The starting antibody Fv covered a protruding loop of FeoA, a ferrous iron transport protein from Sphingomonadales, along with the neighbouring strands. Every structure and outcome here was computed, not measured.

Target: MRLSDLPLRKAAHISEIDWSSLGEAEAKRLRELGFDEGVAIEALHSGSFFSRDPIAFRVGRMTVAIRRAQASAIRVALA

Starting design: VH: EVQLQQSGTVLARPGASVKMSCEASGYTSSSSTIHWVKQRPGQGLEWIGAISPKKGLQSYIQKFKGKAKLTAVTSTTSVYMELSSLTNEDSAVYYCTLLFEGTFTIYWGQGTLVTVSA VL: EIVLTQSPVTLSVTPGDSVSLSCRASRDLIGGGHWFQQTSHESPRLLIKYVYLTESGIPSRFSGSGSGTDFTLSINSVETEDFGMYFCQQETNSTATFGGGTKLEIK

Modelled complex:
Amino acid sequence: MRLSDLPLRKAAHISEIDWSSLGEAEAKRLRELGFDEGVAIEALHSGSFFSRDPIAFRVGRMTVAIRRAQASAIRVALA
Amino acid sequence: EVQLQQSGTVLARPGASVKMSCEASGYTSSSSTIHWVKQRPGQGLEWIGAISPKKGLQSYIQKFKGKAKLTAVTSTTSVYMELSSLTNEDSAVYYCTLLFEGTFTIYWGQGTLVTVSA
Amino acid sequence: EIVLTQSPVTLSVTPGDSVSLSCRASRDLIGGGHWFQQTSHESPRLLIKYVYLTESGIPSRFSGSGSGTDFTLSINSVETEDFGMYFCQQETNSTATFGGGTKLEIK
């Protein structure tokens, strides 16, 4: 399933990242934040007031917030 | 640099209305929302409502529906709050805040003091 | 409307103590909790967003945790500039509410 569709508080692992669908700056930022195949991930929170963005994730040992469009480039498998 | 400028102190009588302004500057065009927060002297914070001028959306906490009205000028970063049927309970500092929802980055105005007295 | 109950109302400590401030919601917030500090007559500032995320420029002695209805702001080794008011906030259904606040004061 896509990371953007991962239910909150479900443990998963990144199975695939479509780097080509991301802008160069976005892809660089996600790599710096530790997004990579096999990394453990969990969704913590989604949305803010009038927006569906951002989604907060636990990625490995870090907590990050990214846009739904960025998350949709990432596929996950439930643990 | 992002700045929020709020209008000056208001002295009003019970039963009147007041309209105050919040102008955001120092950033390039982006989607953002303006939120309003009340703080009576020596008391806590109360969230009033928010407006997204770009999306044409607004929301209020139930307590302030019918009391507060938020409006925006379509072509500017100016937002207004009107408080109606003023009572002594409306005497407070009113803050506006600018929220960039995509990053949850928030900036606070300096506050507008409203004093309601007979 | 979601009610946030903060406890204690007042917390008296000596600089160097480590403390925890509690915020309890009337229903599950699904990570939509935030913490603000107001240490003077000035506008509040954001400390913690989405329960766990420390805002840029906030000292590392501040941290957030929680799940379900219970949120905690932790301050490791309180410093003199930390005394003041702390408010939790929740956001759901395009609205927000604040807790009643906790006053952190010098013993």

Binder residues are marked heavy or light and numbered sequentially along each chain, and unmarked residues belong to the target. The loop's F49 sat between the antibody chains, while F50 lay mainly against the heavy chain. Light CDR-L1 hydrogen-bonded to H45 through its backbone, and CDR-L2 rested on the strands.

## Variant 1: both third CDRs

Heavy G102D + light E91V was predicted to be very helpful. In CDR-H3, the aspartate packed against R67, which glycine had only grazed. In CDR-L3, valine gave up the glutamate's contact with S48 but kept F49, and heavy E101 gained hydrogen bonds to S48 and the F49 backbone. Removing a charge beside a phenyl ring and adding one near an arginine both made chemical sense, though neither was tested alone. Both edits were carried forward.

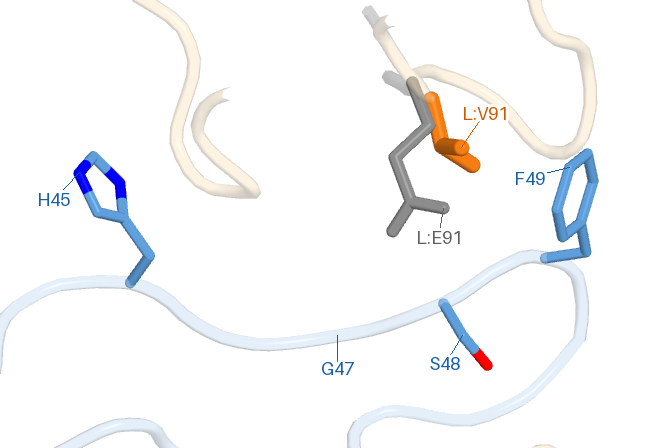
Light E91V near H45, G47, S48 and F49, with the old side chain gray, the new one orange and target residues blue. These views use one predicted model apiece and draw its polar contacts as dashes; only those that persist from model to model count as bonds in the text.

## Variant 2: CDR-L3

Light A96F was predicted to be very harmful. Both side chains touched F49, but with the ring present, heavy L99 lost F49, and heavy A50 and heavy K55 lost F50. The pocket probably had little room to spare.

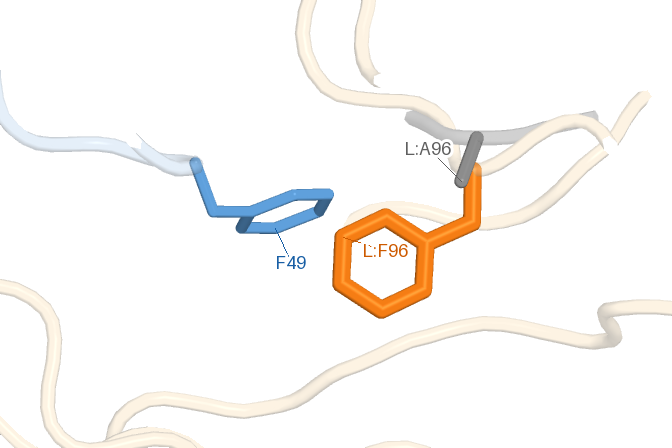
Light A96F beside F49.

## Variant 3: CDR-H3

Heavy D102S + heavy T103G was predicted to be strongly harmful. The aspartate had touched R67, whereas the threonine had no stable contact. No reliable pose emerged, so lost charge and a looser loop remained only possible explanations.

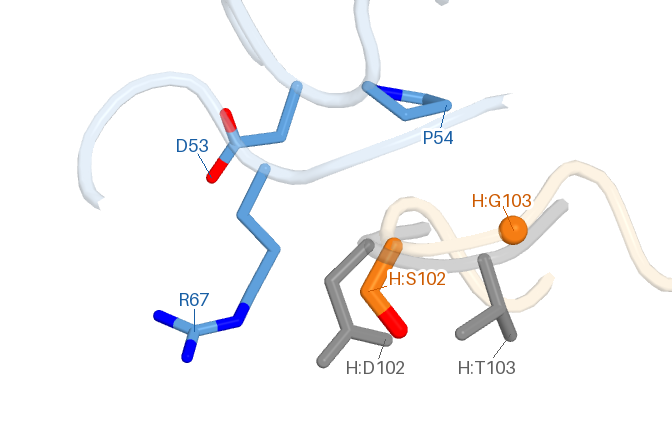
Heavy D102S + heavy T103G near D53, P54 and R67.

## Variant 4: CDR-L1

Light G32Y was predicted to be harmful. Glycine had bonded to H45 through its backbone; tyrosine lay against H45, G47, S48, P54 and A56 and bonded to the G47 and P54 backbones. The binder shifted, losing the light D28 salt bridge to R9 and the heavy D102 contact with R67. Making room for the ring apparently cost more than it returned.

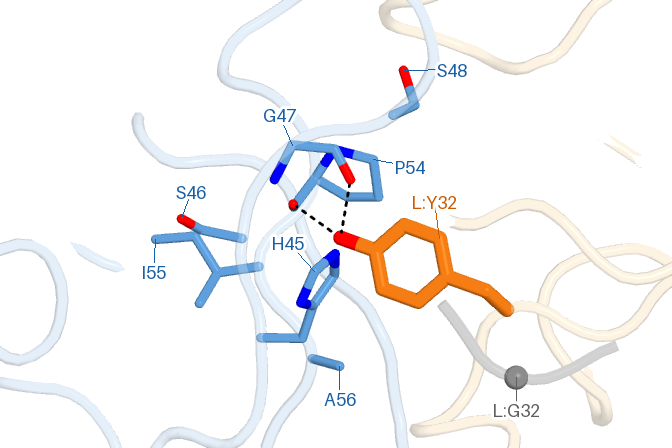
Light G32Y near H45, G47, S48, P54 and A56, with the old binder laid onto the new pose.

## Variant 5: CDR-H3 and CDR-L2

Heavy E101H + light Y52L was predicted to be very harmful. Histidine still touched F49 and S51 but lacked the glutamate's hydrogen bonds to S48 and the F49 and F50 backbones. Leucine kept the tyrosine's contact with T63 but not L44, and heavy D102 came close to the like-charged D53. Either edit could have contributed.

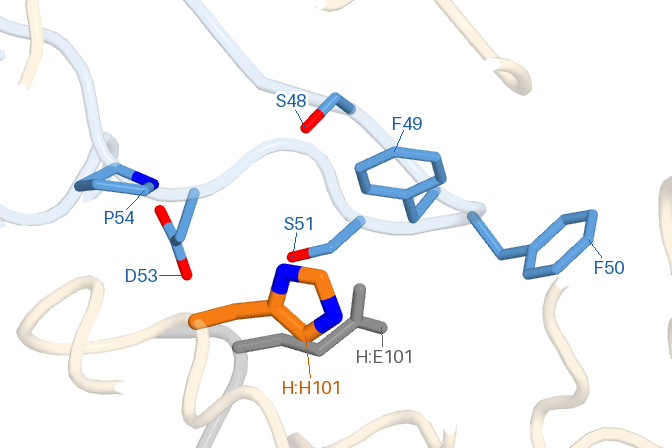
Heavy E101H beside S48, F49, F50, S51 and D53.

## Variant 6: both second CDRs

Heavy L57W + light V51I was predicted to be severely harmful. The leucine had rested on F50 and the valine on H45. Both replacements added bulk, but without a dependable pose, crowding could only be suspected.

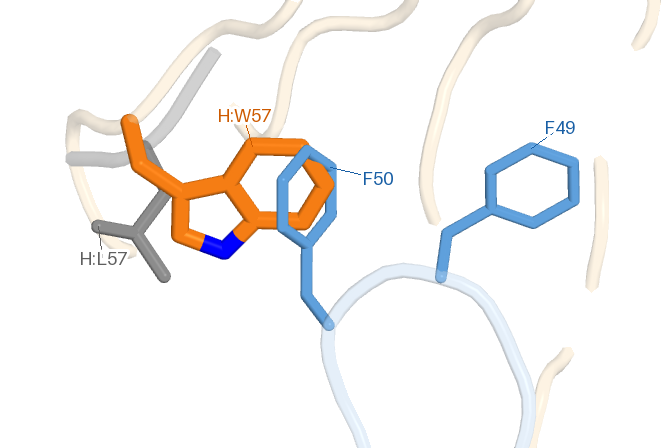
Heavy L57W near F49 and F50, with the variant laid onto the earlier design's pose.

## Variant 7: CDR-L1

For light D28S + light L29M, the predicted effect was very harmful. Serine only brushed R9, where aspartate had formed a salt bridge, and methionine lost the leucine's backbone bond to H45. Light G32 also let go of H45, suggesting that the loop as a whole had loosened.

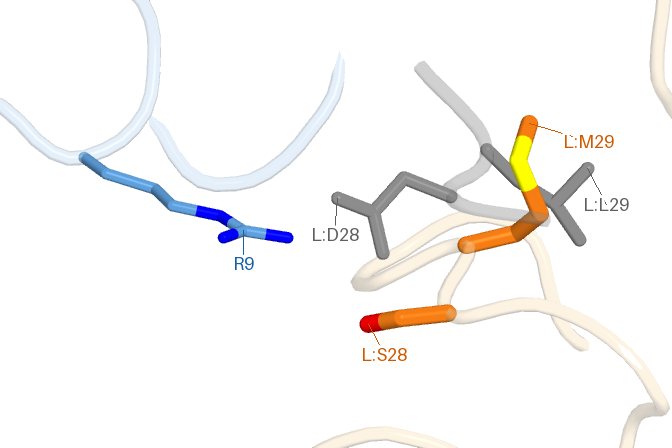
Light D28S + light L29M near R9.

## Variant 8: CDR-L3

Light N93S was predicted to be strongly harmful, although neither residue held a stable target contact. Elsewhere, heavy E101 traded its F49 backbone bond for one to S51, and heavy D102 left R67. The contacts did not explain how this edit caused so large an effect.

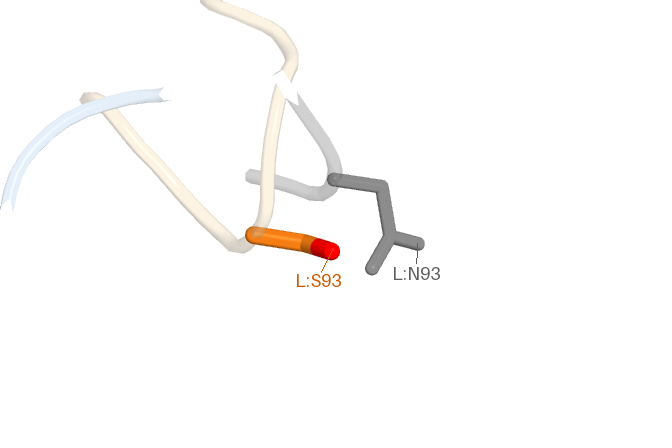
Light N93S, with no target residue close enough to be drawn.

## Variant 9: CDR-H2 and CDR-L1

Heavy L57F + light G32N was predicted to be very harmful and yielded no trustworthy pose. It replaced the leucine against F50 and the glycine bonded to H45. Larger residues had now fared poorly at both positions, consistent with limited space, though this pair could not separate them.

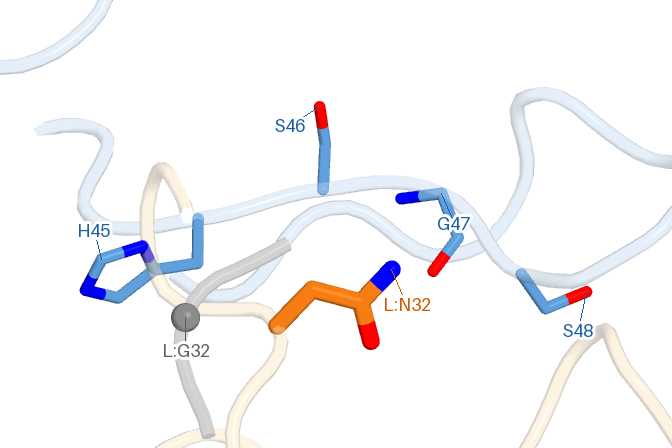
Light G32N near H45, S46, G47 and S48, with the variant laid onto the earlier design's pose.

## Variant 10: CDR-H3 and CDR-L1

Heavy D102E + light G31L was predicted to be markedly harmful. The longer acid lay against D53 instead of R67, a potentially repulsive pairing. Leucine made a backbone bond to H45, which glycine had only skimmed, but light L29 lost its own, and heavy E101 lost its bond to S48.

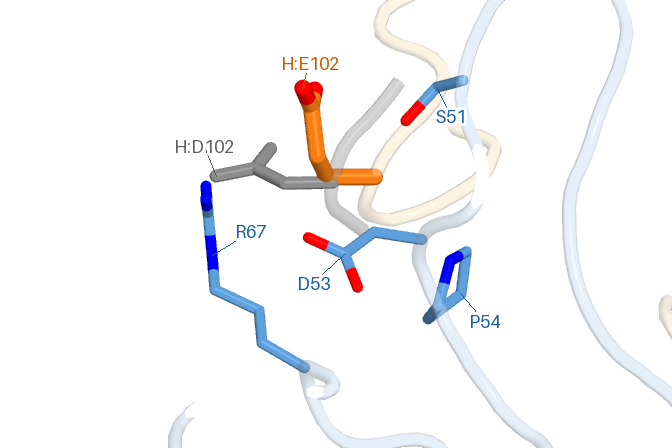
Heavy D102E near S51, D53, P54 and R67.

## Variant 11: CDR-H3 and CDR-L2

Heavy E101D + light L53Q was predicted to be very harmful, and no reliable complex was modelled. Aspartate may have been too short for the glutamate's bonds to the target loop. Glutamine also put a polar group where leucine had covered T63, V64 and A65.

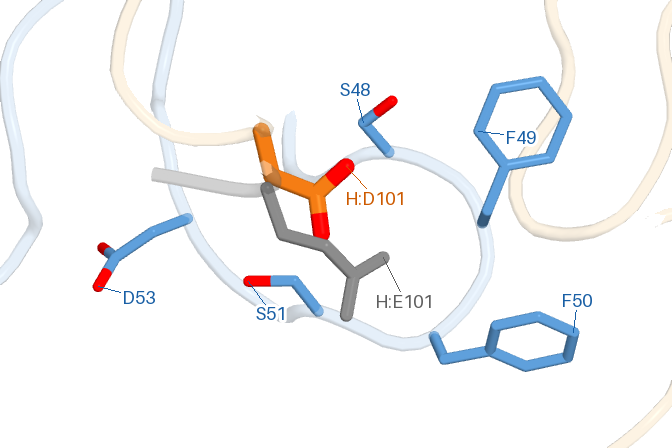
Heavy E101D near S48, F49, F50, S51 and D53.

## Variant 12: CDR-H2 and CDR-H3

A strongly harmful effect was predicted for heavy Q58L + heavy E101K. The glutamine had scarcely reached F50, while the glutamate had bonded along the target loop. Lysine reverses that charge and cannot accept those bonds, making it the likelier cause, but the pose was too uncertain to confirm this.

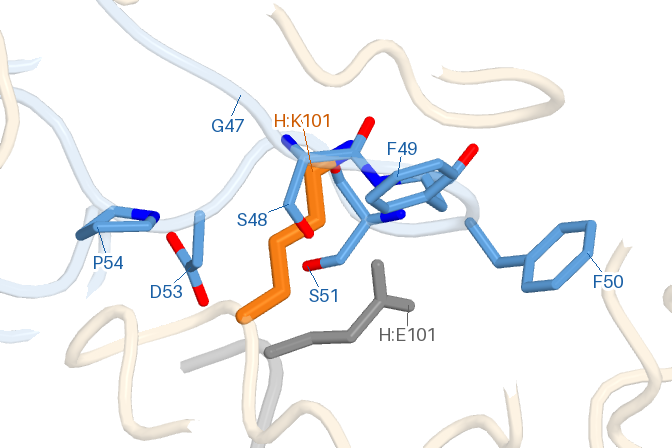
Heavy E101K near S48, F49, F50 and S51, with the variant laid onto the earlier design's pose.

## Variant 13: CDR-H3 and CDR-L2

Heavy F104R + light Y52M was predicted to be severely harmful. It removed rings that had rested on S48 and on L44 and T63, respectively. Flexible replacements may have supported these surfaces less well, but there was no dependable pose to inspect.

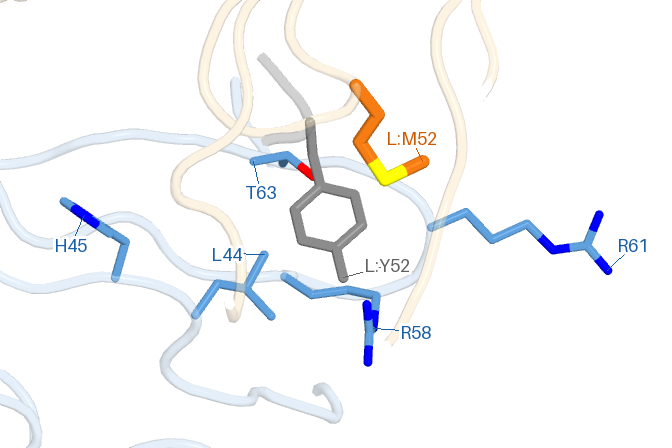
Light Y52M near L44, H45, R58, R61 and T63.

## Variant 14: CDR-H3

Heavy E101Y was predicted to be very harmful by itself, leaving no credible pose. Like the earlier replacements here, tyrosine probably could not match the reach and hydrogen bonding of glutamate's carboxylate along the target loop.

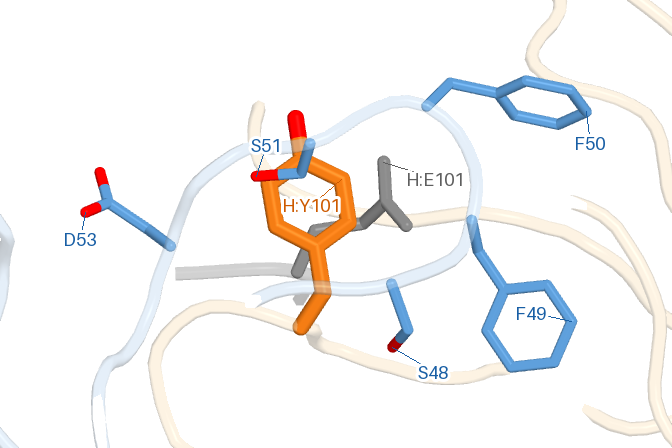
Heavy E101Y near S48, F49, F50, S51 and D53.

## Variant 15: CDR-H2

Heavy S52G was predicted to be helpful. Serine's contact with F50 disappeared, as did the bond from heavy K55, but heavy F104 reached F49 and heavy E101 added a backbone bond to S48. Removing the side chain may have let the target loop settle differently. This became the best design so far.

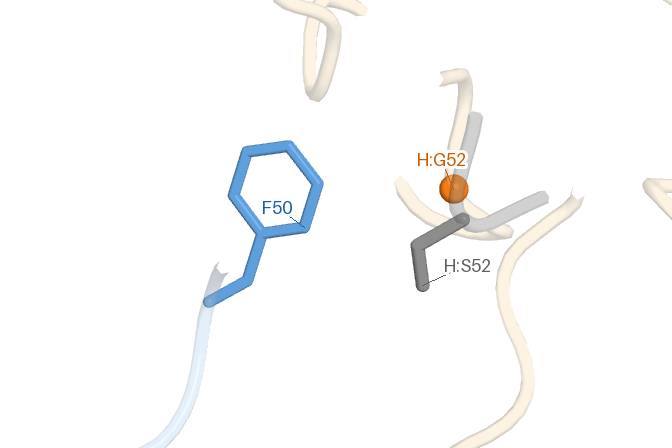
Heavy S52G beside F50.

## Variant 16: CDR-L1 and CDR-L2

Light G31P + light L53F was predicted to be helpful, and the binder shifted. Proline packed on A56 and A65, where glycine had only skirted H45 and S46. Phenylalanine kept the leucine's contact with V64 and exchanged T63 and A65 for the helix residues R29 and L30. Heavy D102 left R67. Added nonpolar packing plausibly outweighed the losses, though the credit could not be divided. Both edits were kept.

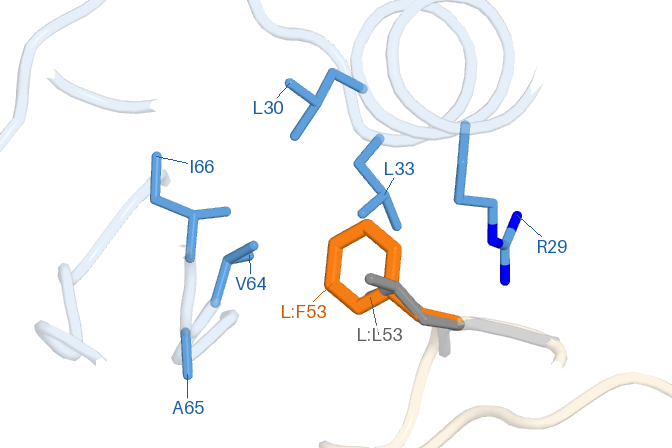
Light L53F near R29, L30, L33 and V64, with the old binder laid onto the new pose.

## Variant 17: CDR-H2 and CDR-H3

Heavy Q58T + heavy E101H was predicted to be harmful. Threonine, like glutamine, hardly touched the target. Histidine kept only contact with S51, losing the glutamate's bonds to the F49, F50 and S51 backbones. F49 also left heavy H35, heavy W47 and heavy L99, suggesting that those bonds had helped seat it.

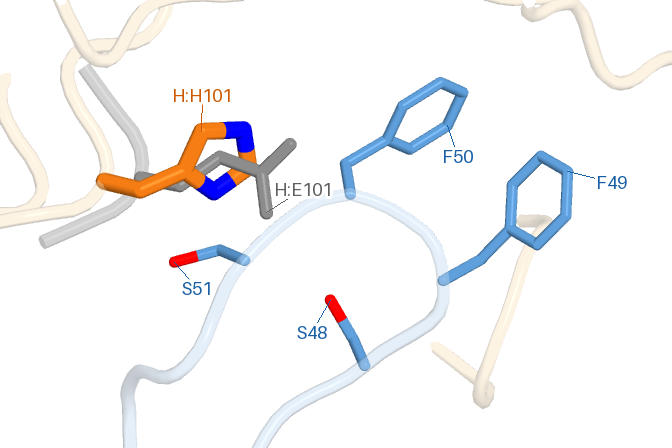
Heavy E101H beside S48, F49, F50 and S51.

## What the predictions favored

The best design overall was variant 16, carrying heavy S52G + heavy G102D + light G31P + light L53F + light E91V. It was predicted to bind far better than the start, with a confidently modelled interface.

Final design: VH: EVQLQQSGTVLARPGASVKMSCEASGYTSSSSTIHWVKQRPGQGLEWIGAIGPKKGLQSYIQKFKGKAKLTAVTSTTSVYMELSSLTNEDSAVYYCTLLFEDTFTIYWGQGTLVTVSA VL: EIVLTQSPVTLSVTPGDSVSLSCRASRDLIPGGHWFQQTSHESPRLLIKYVYFTESGIPSRFSGSGSGTDFTLSINSVETEDFGMYFCQQVTNSTATFGGGTKLEIK

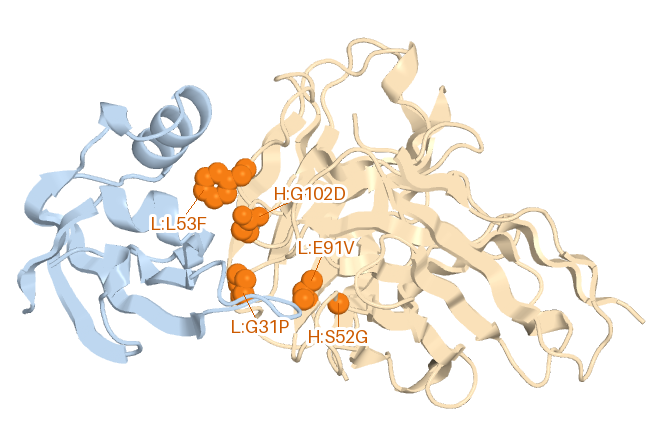
The whole final complex, with the target pale blue, the binder pale orange and side chains that differ from the start as orange spheres.

The predictions favored a snug, largely nonpolar pocket for F49, formed by heavy H35, heavy W47, heavy L99, light V91, light S94 and light A96. F50 lay against heavy T33, heavy A50, heavy L57 and heavy S59, with glycine preferred to serine at heavy 52. The loop's backbone called for glutamate at heavy 101, as every variant replacing it fared worse.

On the strands and helix, the models favored hydrophobic side chains: light I30 on L44, light P31 on A56 and A65, light Y52 on L33, M62 and V64, and light F53 on R29, L30 and V64. The predictions argued against added bulk at light 96 and light 32, and against serine at light 93. Paired edits, less conclusively, warned against aromatic rings at heavy 57, a longer acid at heavy 102 near D53, and losing the ring at light 52.